Substitutions at the interface between a nanobody and triosephosphate isomerase

The target was triosephosphate isomerase from the Patescibacteria group: MHDGHIIIGNWKMNLDAFASRALADELRKKLAGIRLAPNLEVVVCPSYDALASVGEALSGSALQLGAQDVFWQEKGAYTGEISASMLAALGVRLVIVGHSERRTHLHETDELVNMKVKAALSQGMTPVLCVGETYDERRIGHTELILMRQVVEGLKGITLGPDNKLVIAYEPVWVIGTGQAIDPAQAERAIQVIRQSLIDLYPPATIATQIRVIYGGSVDPGNIANYTTIPGIRGVLVGAASIHAENFIKLLASFT

The starting binder was a nanobody of 122 residues: EVQLLESGGGEVQPGGSLRLSCAASGFTVSDYWMSWYRQAPGKQREWVSTISKSGQTFYAESVKGRFTISRDNAKNTLYLQMSSLRAEDTAVYYCAKLDTRAIYLLESSFSWGQGTLVTVKP

The predicted pose of the binder on its target:
């Protein structure tokens, strides 16, 4: 049986390095006073400039360090990019790949996402493959097809070794940053499509022990149970609520 | 030039079967994701079934277990085998080639055939 839930705080481009370190210190301190659910994994993903400092702040705590992106080449003439081995050297255990904001603003294709997934796995990191439909895609009835394509093309040619882990995050892009929540039944249908795509790619044992599907839409302490109770959901990818220590701690405590 | 020509539509009684064909030219069907869509009168086009480049098949919930998508690479032809047909399956059925490099799957991300009509009598 796969591990318990995973909660991932994506800090995005919200905090400079000093504010990021301060948030990490505050979370570590507040978590010392809380008994979390057994097997709950908690990851925070600061921007590149804060990875080393946040990693230091989290040392010895239950919080794991993640990154918001990775480049697929080991080294070379790729000004501005950070490789998977560079992230691994900083203690990064998990990396977000194909986030909707990168697909939208940086034009990341499924081919680029596939190469980043491979790079993360090669260093023993857990990739979080983000998938989801835009409003326009949903409106014209393409939700299932885009989800299937993003999973299948994002994982093309990837076999998971026995120690590899993978997370798939469903982001209904049309709710990201709006404060609106998707109907849990609609989220459940999207999750079923994602899981069917995984069943078509991997043996049942691999899915059960190495792959988690999580919800990446708007969540807060008041609505998180609506999504974590969906069959097949093993966690959440949290944006705005993750950069406020009190809110993030409330989200984590809901699993106690 | 990319062309998709559907055939095999017609009238059928409830519970009956039909096989639709889509002859493709100007590209190789196994190099692309290929789909069937349908459009009932007064409704938006809806997804029916897809076959990936590697041959994996996917189905809308409404047709799962009744329809089978396949292809014949030697004939460069996509098929939709429909069985246990119902009145709600009445529609124009379209073959579509997906541009897998497009970030978004909008109408412009597809090459469409002209469609073939399937009518399931009450």
């Amino acid at each position: 049986m796969h591990d318990g839930h995973i909660i991932i705080g994506n800090w995005k481009m919200n905090l400079d390095a000093f504010a990021s370190r301060a948030l990490a210190d505050e979370l570590r301190k507040k978590l010392a006073g809380i008994r979390l659910a057994p097997n709950l994994e908690v990851v925070v993903c600061p921007s590149y400039d804060a990875l080393a400092s946040v990693g230091e702040a989290l040392s010895g705590s239950a919080l794991q360090l993640g990154a918001q992106d990775v480049f697929w080449q080991e080294k070379g003439a790729y000004t501005g990019e950070i490789s998977a081995s560079m992230l691994a050297a900083l203690g990064v255990r998990l990396v977000i790949v194909g986030h909707s904001e990168r697909r939208t603003h940086l034009h990341e294709t499924d081919e680029l996402v596939n190469m980043k997934v491979k790079a993360a796995l090669s260093q023993g990191m857990t990739p979080v493959l983000c998938v989801g439909e835009t409003y326009d895609e949903r409106r014209i009835g393409h939700t299932e097809l885009i989800l299937m394509r993003q999973v299948v093309e994002g994982l093309k040619g990837i076999t998971l070794g026995p120690d590899n882990k993978l997370v798939i995050a469903y982001e209904p892009v049309w709710v990201i940053g709006t404060g609106q929540a998707i109907d849990p039944a609609q989220a459940e249908r999207a999750i079923q499509v994602i899981r069917q795509s995984l069943i078509d790619l991997y043996p049942p044992a691999t899915i059960a022990t190495q792959i988690r599907v999580i919800y990446g839409g708007s969540v807060d302490p008041g609505n998180i149970a609506n999504y974590t109770t969906i069959p097949g959901i093993r966690g959440v990818l949290v944006g705005a609520a993750s950069i406020h220590a009190e809110n993030f701690i409330k989200l984590l405590a809901s699993f106690t | 030039e990319v062309q998709l020509l559907e055939s095999g539509g017609g009238e059928v009684q409830p519970g009956g079967s039909l096989r639709l064909s889509c002859a493709a030219s100007g590209f190789t069907v196994s190099d692309y994701w290929m789909s069937w869509y349908r459009q009932a009168p007064g409704k938006q086009r809806e997804w029916v079934s897809t076959i990936s480049k590697s041959g994996q098949t996917f189905y809308a919930e409404s047709v799962k277990g009744r329809f089978t998508i396949s292809r014949d690479n030697a004939k460069n032809t996509l098929y939709l085998q429909m069985s246990s047909l119902r009145a709600e399956d009445t529609a124009v059925y379209y073959c579509a080639k997906l541009d897998t490099r497009a970030i978004y799957l909008l109408e412009s991300s597809f090459s469409w055939g002209q469609g073939t009509l399937v009518t399931v009598k009450p």

The site comprised mainly the target's helical residues from Asp136 to Glu153, with neighbouring loop residues such as His107 and Thr134. All three complementarity-determining regions (CDRs) of the binder met it, as did part of the framework. Numbering is sequential along each chain and follows no antibody scheme. Every structure and every effect on binding described here was computed, and none was measured. Each variant was made from, and compared with, the best design so far, termed the incumbent.

1. The substitution p.Tyr104Lys replaced a CDR3 tyrosine that hydrogen-bonded to target Thr104 and lay against Thr134 and Glu137. It was predicted to be strongly affinity-reducing. The variant could not be placed reliably on the target, perhaps because a slender lysine lacked the flat surface suited to this patch.

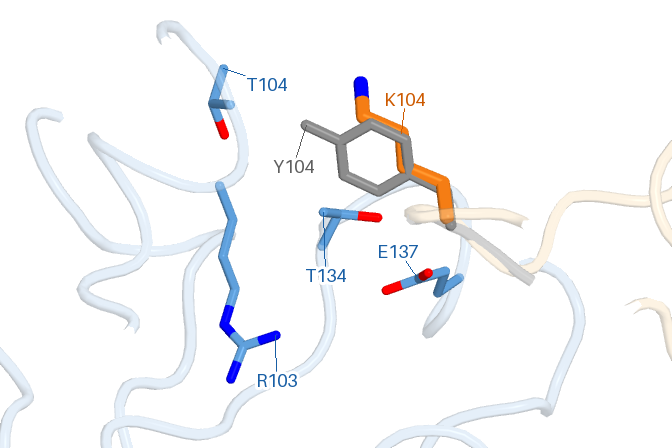
The substitution p.Tyr104Lys beside target Thr104, Thr134 and Glu137, with the old side chain gray, the new one orange and target residues blue. These views use one predicted model apiece and draw its polar contacts as dashes; the text follows the consensus of the predictions, so the two can differ.

2. In p.Ile103Ser, the original CDR3 isoleucine touched target His107 and hydrogen-bonded through its backbone to Arg149. Set against the incumbent, the variant's predicted affinity came out behind. Its binding geometry was uncertain, but lost nonpolar bulk was a plausible cause.

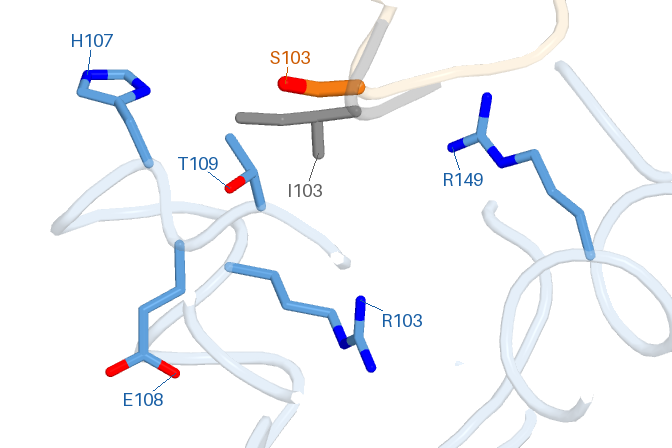
The substitution p.Ile103Ser with target His107, Thr109 and Arg149.

3. The variant p.Tyr104Gly removed the side chain that met target Thr104, Thr134 and Glu137. In silico, affinity declined steeply relative to the incumbent. No dependable complex emerged; glycine presumably gave up the packing and loosened CDR3.

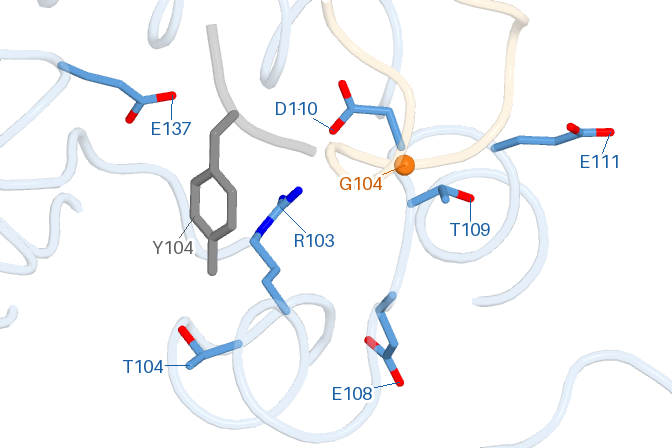
The p.Tyr104Gly variant laid onto the incumbent's pose, with target Arg103, Thr104 and Glu137.

4. The substitutions p.Lys53Arg and p.Tyr104Arg were made together. In CDR2, Lys53 formed a salt bridge with target Glu153 near the like-charged Lys156, while binder Tyr104 met target Thr104, Thr134 and Glu137. The variant was predicted to bind more tightly and became the incumbent. Arg53 reproduced the lysine's contacts. Arg104 retained the packing, gained a salt bridge to target Glu137 and hydrogen-bonded to the backbone of Gly132 instead of to Thr104, while binder Leu106 lost contact with target Asp136. A flat, charged guanidinium group plausibly suited the acidic Glu137, although neither substitution was tested alone.

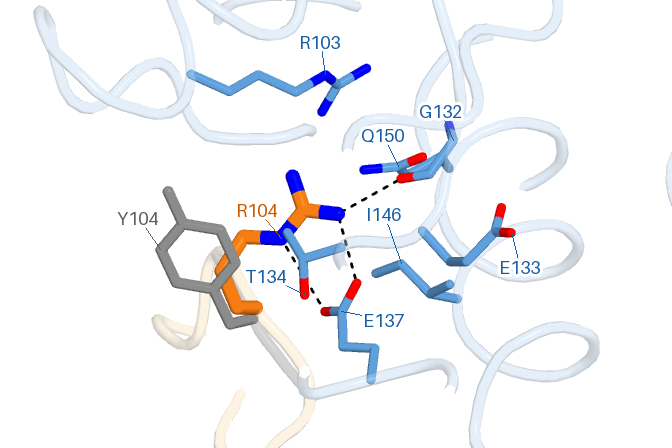
The substitution p.Tyr104Arg with target Gly132, Thr134 and Glu137.

5. The substitution p.Thr100Pro altered a CDR3 residue that only grazed target Arg149. With this change, affinity was expected to hold roughly steady, and the incumbent was kept. Proline made no persistent target contact. Binder Arg53 gained packing against target Lys156, possibly offsetting the contacts that binder Trp33 and Trp47 lost with target Met148 and Glu144, respectively.

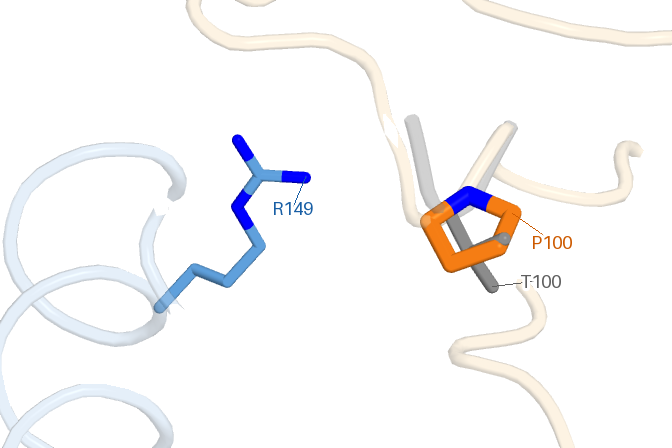
The substitution p.Thr100Pro with target Arg149.

6. In p.Leu105Tyr, the original CDR3 leucine rested against target His142, Leu145 and Ile146, its backbone hydrogen-bonded to Glu137 and His142. The computed effect on binding was highly unfavorable. No trustworthy pose resulted, suggesting that the larger, rigid ring did not fit the leucine's space.

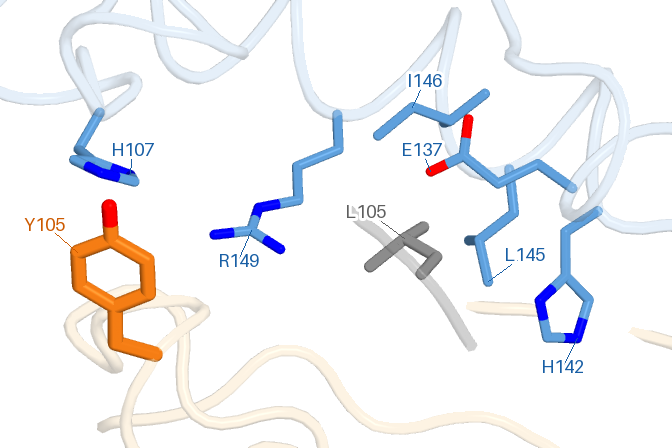
The p.Leu105Tyr variant laid onto the incumbent's pose, with target His142, Leu145 and Ile146.

7. The substitution p.Ile103Thr replaced an isoleucine that now packed against target Arg103, His107, Glu108 and Thr109. The prediction classed it as affinity-reducing. Threonine made a backbone hydrogen bond to target Arg149 but packed only against Thr109. Although branched like isoleucine, it was probably too small and polar to cover the patch.

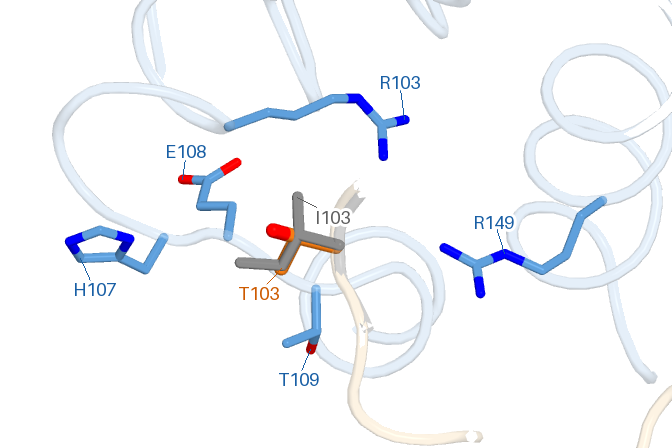
The substitution p.Ile103Thr with target Arg103, His107, Glu108 and Thr109.

8. The variant p.Ala102Glu changed a CDR3 alanine whose backbone hydrogen-bonded to target Arg149. Its modelled affinity fell behind the incumbent's. Glutamate kept that bond but formed no salt bridge with the arginine. Binder Leu105 gained packing against target Glu137 and lost its backbone bond to His142, hinting that the larger, charged residue disturbed the loop.

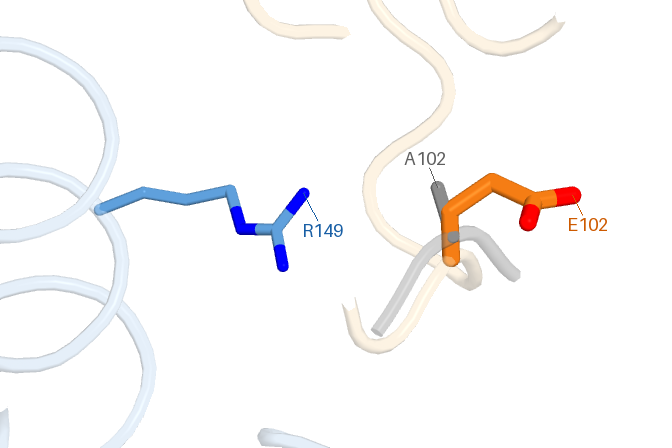
The substitution p.Ala102Glu with target Arg149.

9. The substitution p.Phe58Leu replaced a CDR2 ring that lay on target Met148 and Val152. In silico, affinity improved, and the variant became the incumbent. Leucine packed against target Glu144, Leu145 and Met148. Binder Arg53 and Gln56 gained packing against target Lys156 and Met148, respectively, while binder Trp47 lost its contacts with target Glu144 and Met148. The smaller side chain may have let CDR2 settle more closely along the helix.

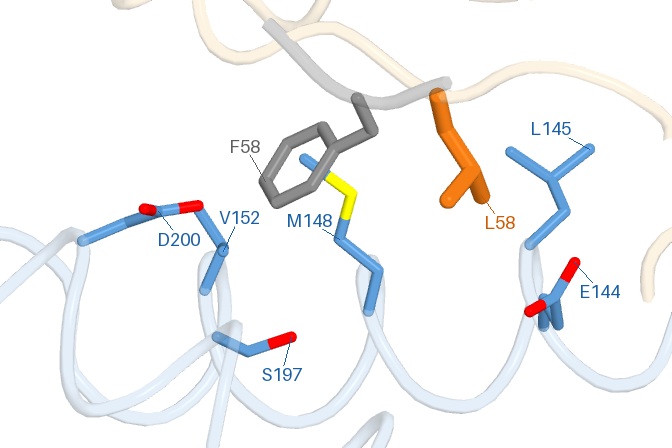
The substitution p.Phe58Leu with target Glu144, Leu145, Met148 and Val152.

10. The substitutions p.Tyr59Asn and p.Leu105Gln were combined. In CDR2, Tyr59 merely brushed target Glu144, whereas binder Leu105 packed against target Leu145, Ile146 and Arg149 besides making its backbone bonds. The predicted effect on binding was severely unfavorable, and the complex could not be modelled with confidence. A polar amide in the leucine's hydrophobic seat was the likelier cause, but the two changes were not separated.

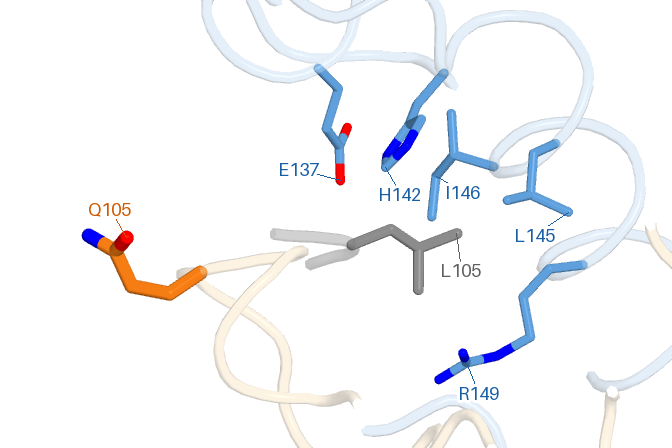
The substitution p.Leu105Gln laid onto the incumbent's pose, with target Leu145, Ile146 and Arg149.

11. The substitution p.Thr100Pro was tried on the incumbent carrying Leu58, in which Thr100 still scarcely reached target Arg149. This time affinity was predicted to rise, and proline was carried forward. It again made no lasting target contact, so the contacts did not explain the gain. Proline may have stiffened CDR3 in a way that helped only in this background.

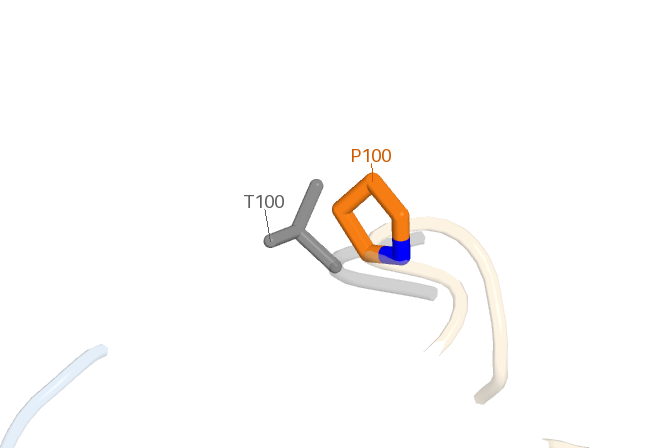
The substitution p.Thr100Pro, with no target residue near enough to be drawn.

12. The variant p.Leu105Ala shortened the side chain lying against target Leu145, Ile146 and Arg149. Its computed effect on binding was strongly unfavorable. Alanine preserved the backbone bonds to target Glu137 and His142 and still touched Leu145 and Ile146, but no longer Arg149. The size of the penalty suggested that filling this space mattered more than simply making contact.

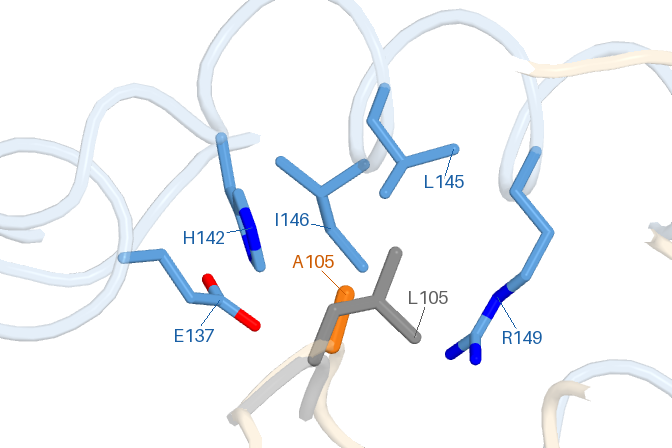
The substitution p.Leu105Ala with target Leu145, Ile146 and Arg149.

13. In p.Asp99His, the original CDR3 aspartate had only marginal contact with target Arg149. The change was predicted to be about affinity-neutral and was not adopted. Histidine found no stable partner on the target, consistent with a peripheral position.

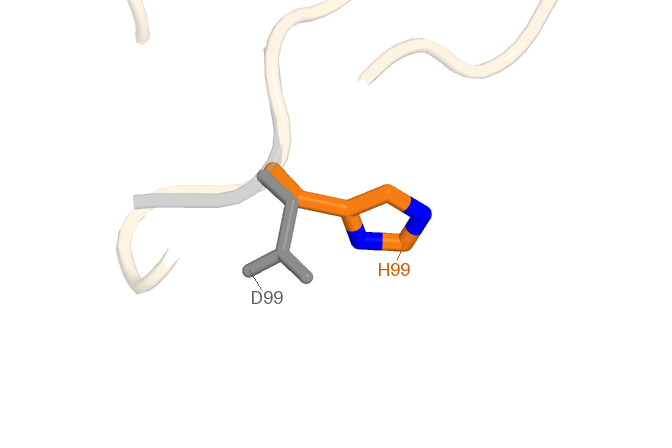
The substitution p.Asp99His, with no target residue near enough to be drawn.

14. The substitutions p.Ile103Lys and p.Arg104Tyr were paired. Binder Ile103 packed against target Arg103 and His107 to Thr109, and binder Arg104 engaged target Gly132, Thr134 and Glu137. Set against the incumbent, predicted affinity came out behind. Lysine kept the backbone bond to target Arg149 but traded the packing for hydrogen bonds to the backbone of target Arg103 and Thr104. Tyrosine still packed against target Thr134 and Glu137, without the salt bridge or the Gly132 bond, and binder Leu106 regained target Asp136. Either substitution, or both, could have been responsible.

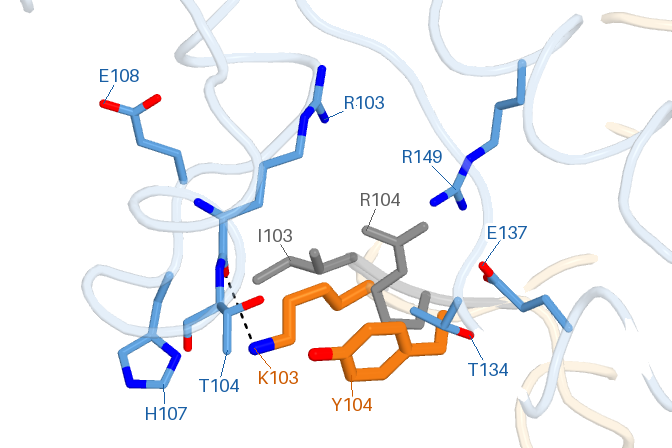
The substitutions p.Ile103Lys and p.Arg104Tyr with target Arg103, Thr104, His107, Thr134 and Glu137.

15. The substitution p.Ala102Trp replaced the alanine whose backbone bonded to target Arg149. In silico, affinity declined sharply relative to the incumbent. No reliable arrangement was obtained, possibly because the loop could not accommodate an indole ring.

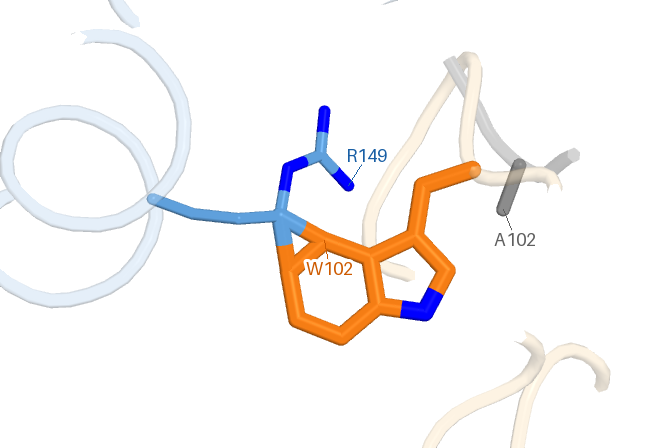
The substitution p.Ala102Trp with target Arg149.

The highest-ranked design was variant 11, which carried p.Lys53Arg, p.Phe58Leu, p.Thr100Pro and p.Tyr104Arg. Its interface was modelled with confidence, and its predicted binding was far better than that of the starting design. Its sequence was: EVQLLESGGGEVQPGGSLRLSCAASGFTVSDYWMSWYRQAPGKQREWVSTISRSGQTLYAESVKGRFTISRDNAKNTLYLQMSSLRAEDTAVYYCAKLDPRAIRLLESSFSWGQGTLVTVKP

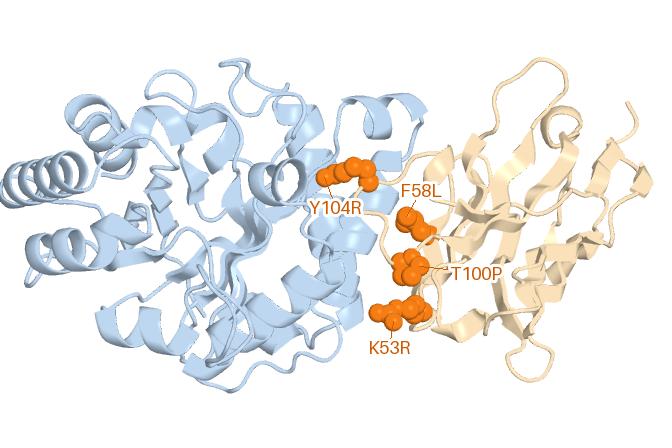
The final complex, with the target pale blue, the binder pale orange and the side chains that differ from the start as orange spheres.

Overall, the predictions favored a binder anchored by CDR3 residues 102 to 105, with backbone hydrogen bonds to target Glu137, His142 and Arg149. They preferred a small alanine at 102, a nonpolar isoleucine at 103 and a space-filling leucine at 105. Position 104 suited a large side chain with a flat group, and arginine, introduced alongside Arg53, ranked highest. Leucine was preferred to phenylalanine at 58, and proline at 100 helped only once that leucine was present. Binder Trp33, lying along the target helix from Leu145 to Glu153, and binder Tyr37, against target His142, also contributed contacts but were never varied. The predictions disfavored glutamate or tryptophan at 102, small polar residues at 103, lysine or glycine at 104, and every variant that replaced Leu105.